How does a binder hold on to a surface where greasy side chains lie beside charged ones? This site combined helices bearing both kinds with strands and a loop that offered hydrogen-bonding partners. The target was an EthD domain-containing protein from Helotiales, possibly just one domain of it, and the binder was a nanobody. Every structure and verdict here came from a computer model's picture of the interface, and none from an experiment.

The target sequence: MAPTTVTFLYPVVPVTSKPFNFEYYLATHMPWVQKSWSKFGLQKWEVMKLDPVGGYTTELIMHWESLEAFRKALEEDSVDIMADIPNFSTVSPVQIWGDVVGGN

The starting nanobody: QVQLQESGGGLVQAGGSLRLSCAASGSTLKYMPNGWYRQAPGKEREQVAGIAILGETAYADSVKGRFTISRDNDTVYLQMNSLKPEDTAVYYCAADRFLGDISRSDYKYWGQGTQVTVSS

The two are predicted to dock like this:
Amino acid sequence: MAPTTVTFLYPVVPVTSKPFNFEYYLATHMPWVQKSWSKFGLQKWEVMKLDPVGGYTTELIMHWESLEAFRKALEEDSVDIMADIPNFSTVSPVQIWGDVVGGN
Amino acid sequence: QVQLQESGGGLVQAGGSLRLSCAASGSTLKYMPNGWYRQAPGKEREQVAGIAILGETAYADSVKGRFTISRDNDTVYLQMNSLKPEDTAVYYCAADRFLGDISRSDYKYWGQGTQVTVSS
């Protein structure tokens, strides 16, 4: 099983919408994710405030033991975590993932 | 584990309406991407409508303005108005916990399908 990253990208929203709530995300949501998903193999996460020229404002990168580990976390313990998204975003994230094929 | 079951199909005259329902057990649908697909005899399965985790929707061009996808906690719906004979197909509900593109066709969970037949 190869180490895997799973990335959530939150699109730019219209100026009339609430912006992504980094304070809530970092103080409340991500500590909850860490607590809930560490037992399934979440190893590390990073949150970035992105330059919006690329179409996204916010990126979460998660480092997982494997894609299968992430699938198990989703299957067993994701409903309430996903239900929390409206507390920090008005837009659905896009998810991308892949095996780590290099690095330091 | 999510199990999906469609209902509401049947025979309807052209110009009529049907409302399809897709009930989920084992989990809520409110915080997952969902889609409706259809497959007519001899044709490939195609996406009719999709709804993202926070409710953004997308539709195939052939049904825009006539069909509406919606969702509550455990049920996703497809309201089909102004039905045409070319809408005749088996309609499938789909869901996944992975949050890919709303226009995706690689959903993990699928219902058994419900037949919609539109007579002229």

Residues are numbered sequentially along each chain, without an antibody numbering scheme. In each round, a script made one or more replacements in the incumbent, the best design up to that point, and the variant was compared with it.

## Round 1: L54->V

We began in the binder's CDR2, where L54 lay against target I85, P86, T90, V91 and S92. The calculation strongly disfavored L54->V. Valine kept a backbone hydrogen bond to S92 but lost T90, so the shorter side chain probably filled this hollow less well.

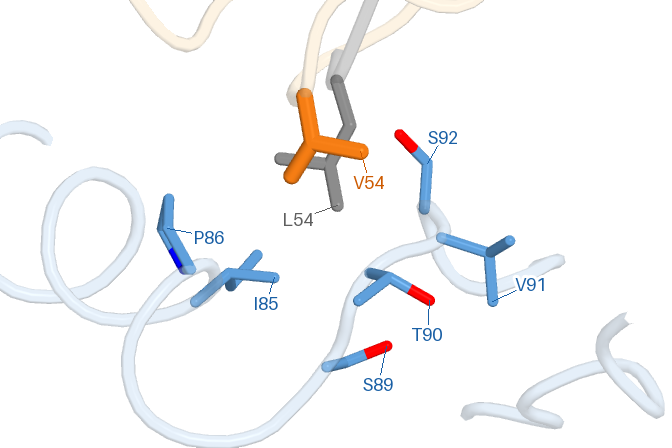
L54->V near target I85, P86 and T90 to S92, with the old side chain gray, the new one orange and target residues blue. In every panel, a dashed line is a polar contact in that particular model; the text follows the consensus of the predictions, so the two can differ.

## Round 2: F98->G

In CDR3, F98->G removed a ring nestled among target L67, F70, R71, L74 and W97. The variant was far inferior by the score. The model could no longer place the binder with confidence, which suggested that this ring anchored the interface.

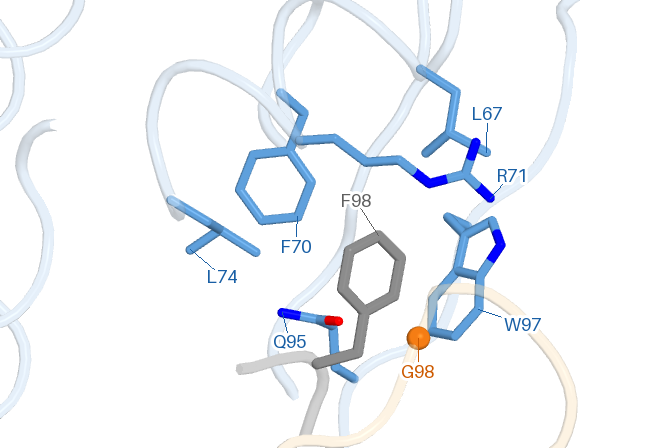
F98->G, overlaid on the earlier pose, with target L67, F70, R71, L74 and W97.

## Round 3: R97->H

Next door, binder R97 rested against target L74. With R97->H, the score was essentially unchanged, and the incumbent stayed. Histidine touched L74 and E75, while binder D96 gained a salt bridge to target R71. Apparently arginine was not the only side chain that could serve here.

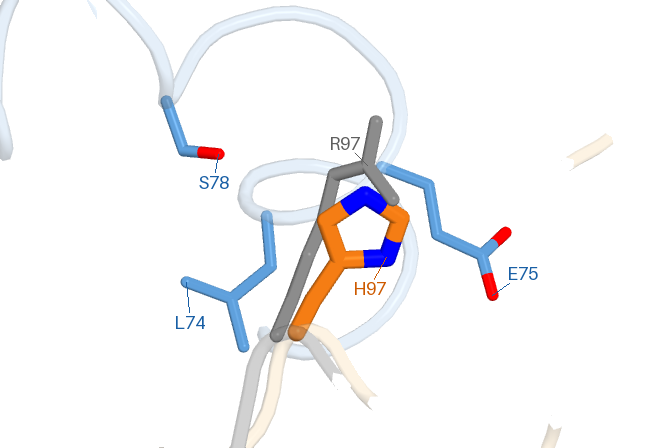
R97->H beside target L74, E75 and S78.

## Round 4: I53->L, E56->N, Y109->G

These replacements came together. In CDR2, I53 had touched target M82 and S92, and E56 had hydrogen-bonded to S92; in CDR3, Y109 had hydrogen-bonded to target E75. The combination was heavily disfavored by the calculation. No reliable binding geometry emerged, and the blame could not be assigned to any single replacement.

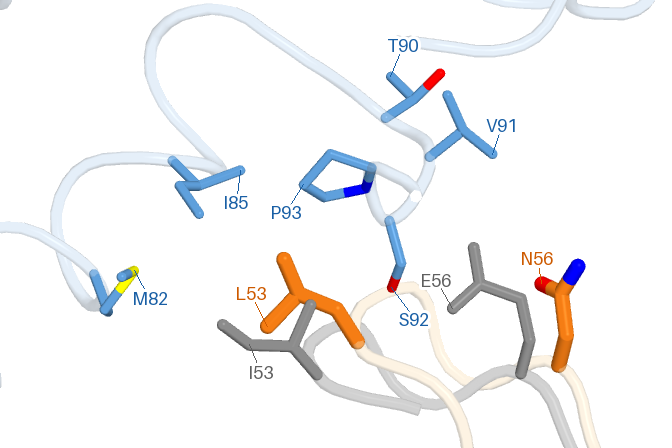
I53->L and E56->N, overlaid on the earlier pose, near target M82, I85 and S92.

## Round 5: Y31->W

Y31->W enlarged a CDR1 ring that sat on target M82 and A83. The calculation favored it, making this the new incumbent. Tryptophan retained both partners and reached P86 as well. Its broader face probably covered more of this nonpolar stretch of helix.

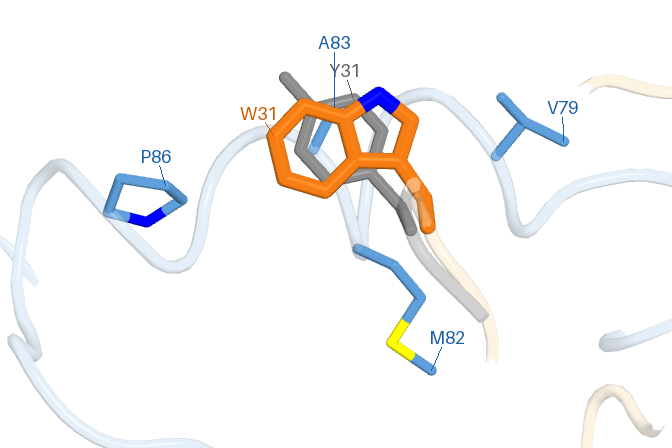
Y31->W against target M82, A83 and P86.

## Round 6: A52->Q, Y107->F, K108->Y

In CDR2, A52 only grazed target S92. In CDR3, Y107 had no lasting partner, and K108 formed a salt bridge with target E75 while lying near the positive R71. Together, the replacements were superior by the score, and all were carried forward.

Q52 settled against S92, F107 stayed clear of the target, and Y108 lay against R71. Trading charge repulsion for a ring beside arginine may have helped, though this round could not separate the contributions.

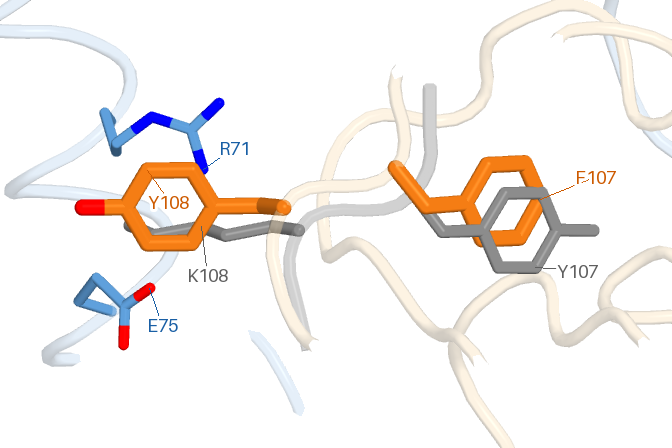
K108->Y and Y107->F, with target R71 and E75.

## Round 7: L99->A

L99->A trimmed a CDR3 side chain that met target M82, P93 and Q95. The result was far inferior by the score. The backbone hydrogen bond to Q95 survived, but the side-chain contacts vanished, suggesting that the bond alone could not make up for an unfilled space.

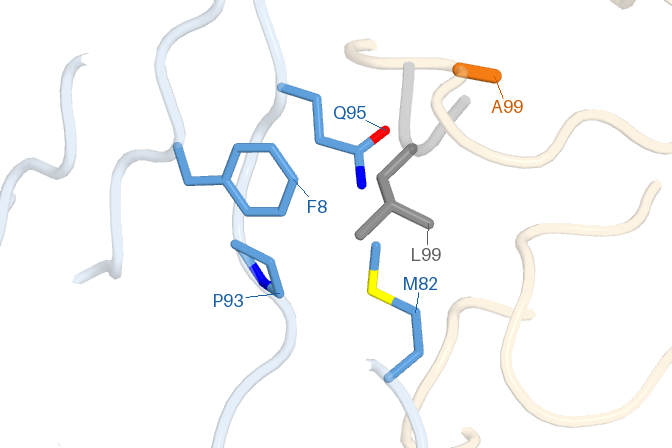
L99->A near target F8, M82, P93 and Q95.

## Round 8: R104->A

Farther along CDR3, R104 merely brushed target W97. The calculation disfavored R104->A by a wide margin. Alanine made no lasting contact, binder L99 lost its hold on target Q95, and the salt bridge from binder D96 to target R71 disappeared. So slight a direct contact hardly explained this; perhaps arginine supported the loop's shape.

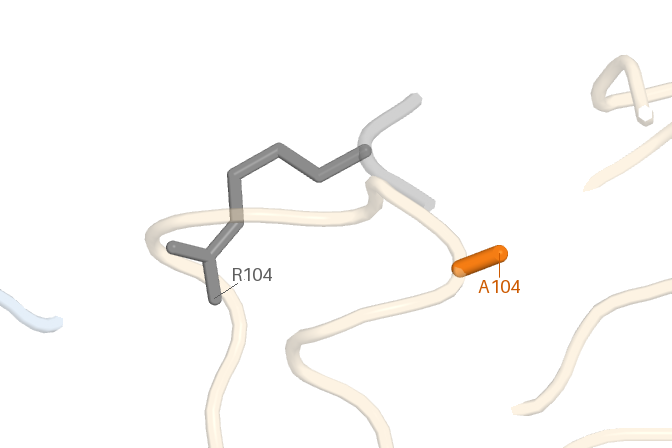
R104->A, with the old binder overlaid on the new pose and no target residue near enough to draw.

## Round 9: W31->T, Q52->A, R97->Y

This round touched every CDR. W31 had covered target M82, A83 and P86, Q52 had met S92, and R97 had lain along L74 with a salt bridge to E75. By the score, the variant was inferior. T31 kept only A83, A52 scarcely reached S92, and Y97 touched L74 and E75 without the salt bridge. Any of these losses could have mattered.

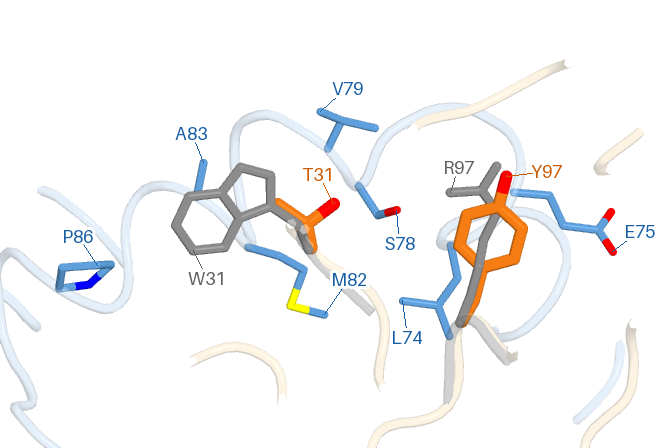
R97->Y and W31->T, with target L74, E75, M82, A83 and P86.

## Round 10: Y109->E

Y109->E altered the binder residue that hydrogen-bonded to target E75. It was strongly disfavored by the calculation. Glutamate found no stable partner, and the bridge from binder D96 to target R71 was lost. Removing a hydrogen-bond donor and adding negative charge near an acid was a plausible cause.

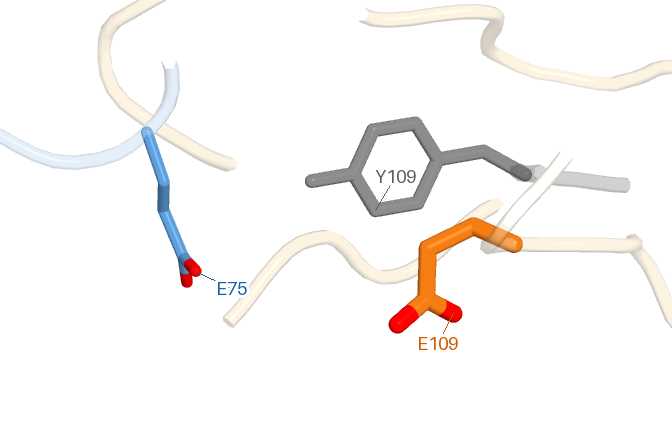
Y109->E with target E75.

## Round 11: W31->Y

W31->Y restored the starting residue where tryptophan spanned target M82, A83 and P86. This design was markedly inferior by the score. Tyrosine fell short of P86, and binder R97 lost its salt bridge to target E75. As in round 5, the larger ring seemed the better cover for this patch.

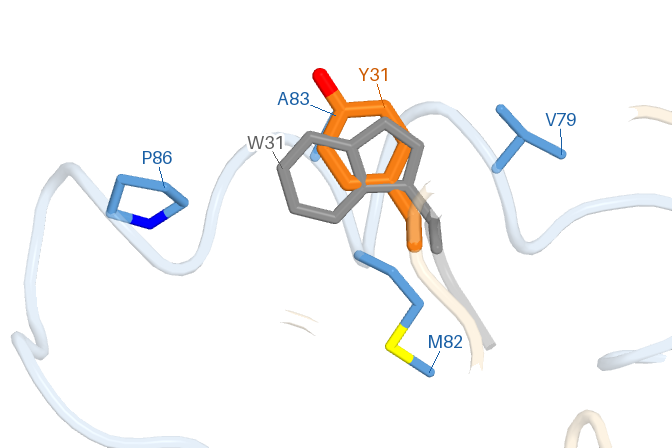
W31->Y against target M82, A83 and P86.

## Round 12: I53->F

In the incumbent, I53 made only glancing contact with target I85, S92 and P93. I53->F was heavily disfavored by the calculation. The ring did reach target M82 and I85, but binder W31 lost M82 and P86. The added bulk may have gained its contacts at a neighbor's expense.

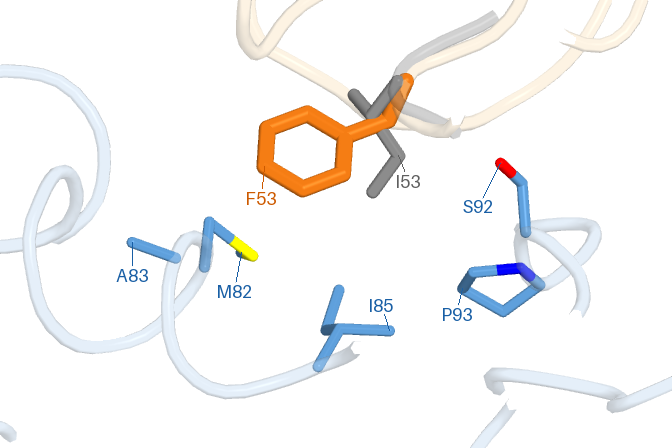
I53->F among target M82, I85, S92 and P93.

## Round 13: L99->F

L99->F put a ring where leucine met target M82, P93 and Q95. The score rated it inferior, though less severely than alanine. Phenylalanine kept those partners and the backbone bond, and added target F8. The contacts did not explain the decline; leucine's shape may simply have fitted better.

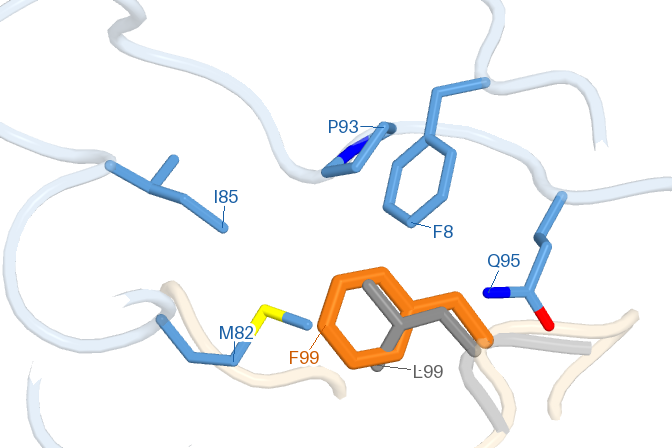
L99->F among target F8, M82, P93 and Q95.

## Round 14: D101->Y

D101, in CDR3, had no persistent contact with the target. D101->Y was favored by the calculation and became the incumbent. Tyrosine lay across target V94 and I96, binder G100 gained a backbone-to-backbone hydrogen bond with target Q95, and binder L99 reached target F8. The ring probably covered nonpolar surface that aspartate could not, drawing the loop against the strand.

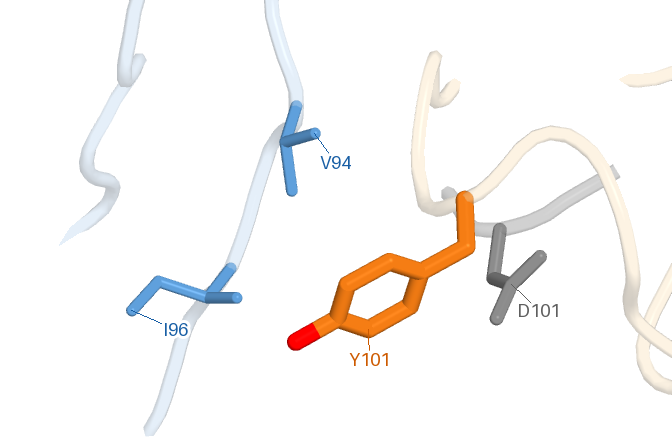
D101->Y beside target V94 and I96.

## Round 15: F98->Y

F98->Y added a hydroxyl to the ring held among target L67, F70, R71, L74 and W97. It proved far inferior by the score. Tyrosine lost L67 and L74, and the salt bridges from binder D96 and R97 both broke. The pocket seemed to have no place for a polar tip.

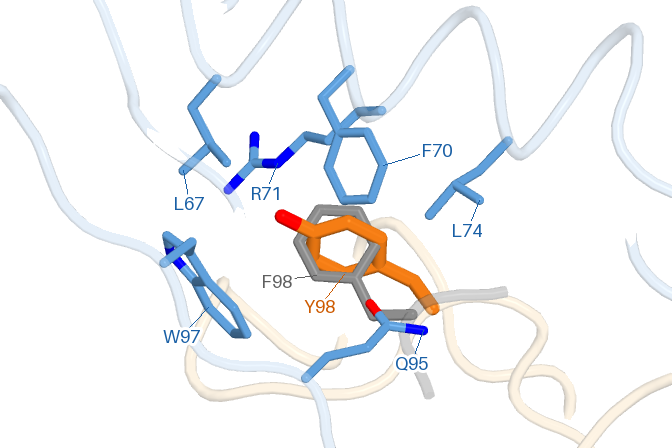
F98->Y among target L67, F70, R71, L74 and W97.

## Round 16: Y109->R

Y109->R offered a positive charge where tyrosine hydrogen-bonded to target E75. The calculation disfavored it sharply. Arginine formed no lasting contact, and binder D96 again lost target R71. Since both charges had now fared poorly, charge alone was an unlikely explanation; tyrosine's ring probably positioned its hydroxyl and steadied the loop.

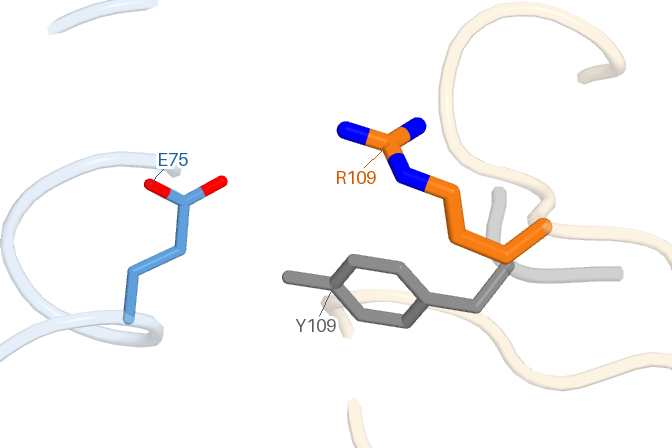
Y109->R with target E75.

## Round 17: I53->M

By now, binder I53 rested against target I85. I53->M gave a design that was much inferior by the score. Methionine moved to target P93, while binder W31 lost M82 and binder L99 lost F8 and P93. A longer, flexible chain apparently disturbed the surrounding packing.

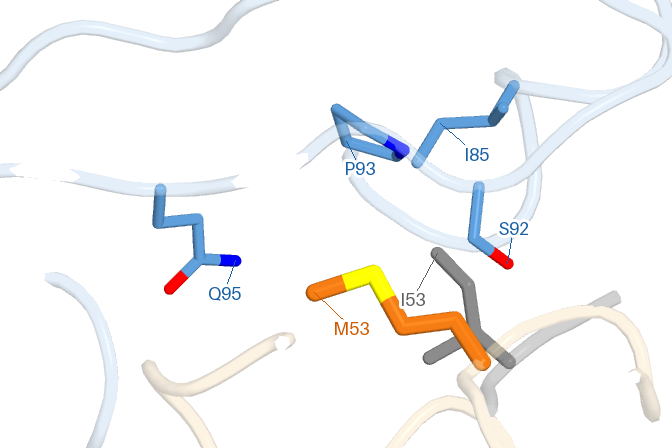
I53->M near target I85, S92, P93 and Q95.

## Round 18: I53->R

I53->R introduced a charged side chain at that same contact with target I85. The calculation strongly disfavored it, and the model gave no trustworthy placement for the binder. Charge likely suited these greasy surroundings poorly, but the results with phenylalanine and methionine suggested that isoleucine's compact, branched shape mattered too.

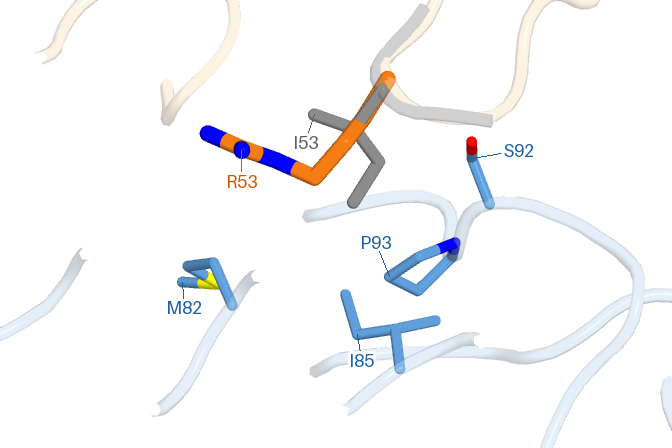
I53->R near target M82, I85, S92 and P93.

## Round 19: F98->A

F98->A left only a methyl group where the ring had met target L67, F70, R71, L74 and W97. By the score, this was far inferior. Alanine held no partner, and the backbone bond between binder G100 and target Q95 was lost. As with glycine, emptying the pocket seemed to loosen the wider interface.

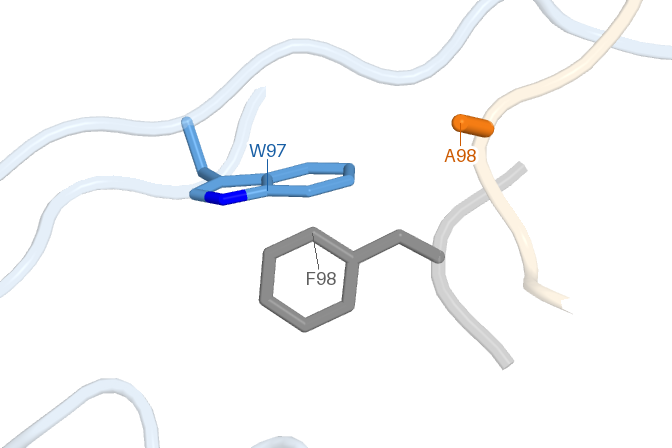
F98->A, with the old binder overlaid on the new pose, near target W97.

## The design and its target

The best design overall came from round 14 and carried Y31->W, A52->Q, D101->Y, Y107->F and K108->Y. It was far superior to the start by the score, and its interface was predicted with confidence.

The final sequence: QVQLQESGGGLVQAGGSLRLSCAASGSTLKWMPNGWYRQAPGKEREQVAGIQILGETAYADSVKGRFTISRDNDTVYLQMNSLKPEDTAVYYCAADRFLGYISRSDFYYWGQGTQVTVSS

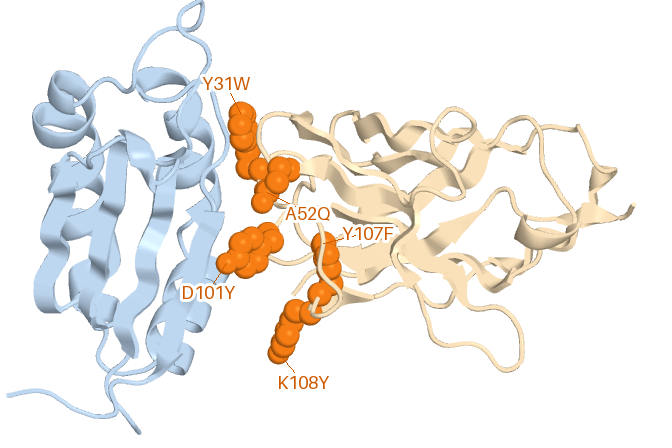
The whole final complex, with the target pale blue, the binder pale orange and side chains that differ from the start as orange spheres.

So what did this target want? The predictions favored well-fitted nonpolar side chains, with phenylalanine at binder position 98 in the pocket formed by target L67, F70, R71, L74 and W97. They preferred leucine at 99 beside the target's strands, isoleucine at 53 against I85, and leucine at 54 against the loop around V91. The clearest gains came from broad rings on nonpolar patches: tryptophan at 31 over target M82, A83 and P86, and tyrosine at 101 over V94 and I96.

Polar contacts completed the modelled interface. Binder L54 and E56 hydrogen-bonded to target S92, and the backbones of L99 and G100 to Q95. Binder D96 and R97 paired with target R71 and E75, although histidine at 97 did about as well. The predictions also favored keeping Y109 for its bond to E75, and R104 despite its slight contact. Q52, F107 and Y108 were supported only as a group.

The calculations argued against shrinking positions 31, 54, 98 or 99, adding a hydroxyl at 98, enlarging 53 or 99, and placing a charge at 53 or 109. Extra contacts alone were not enough: the predictions favored side chains that reached new surface while leaving the main anchors seated.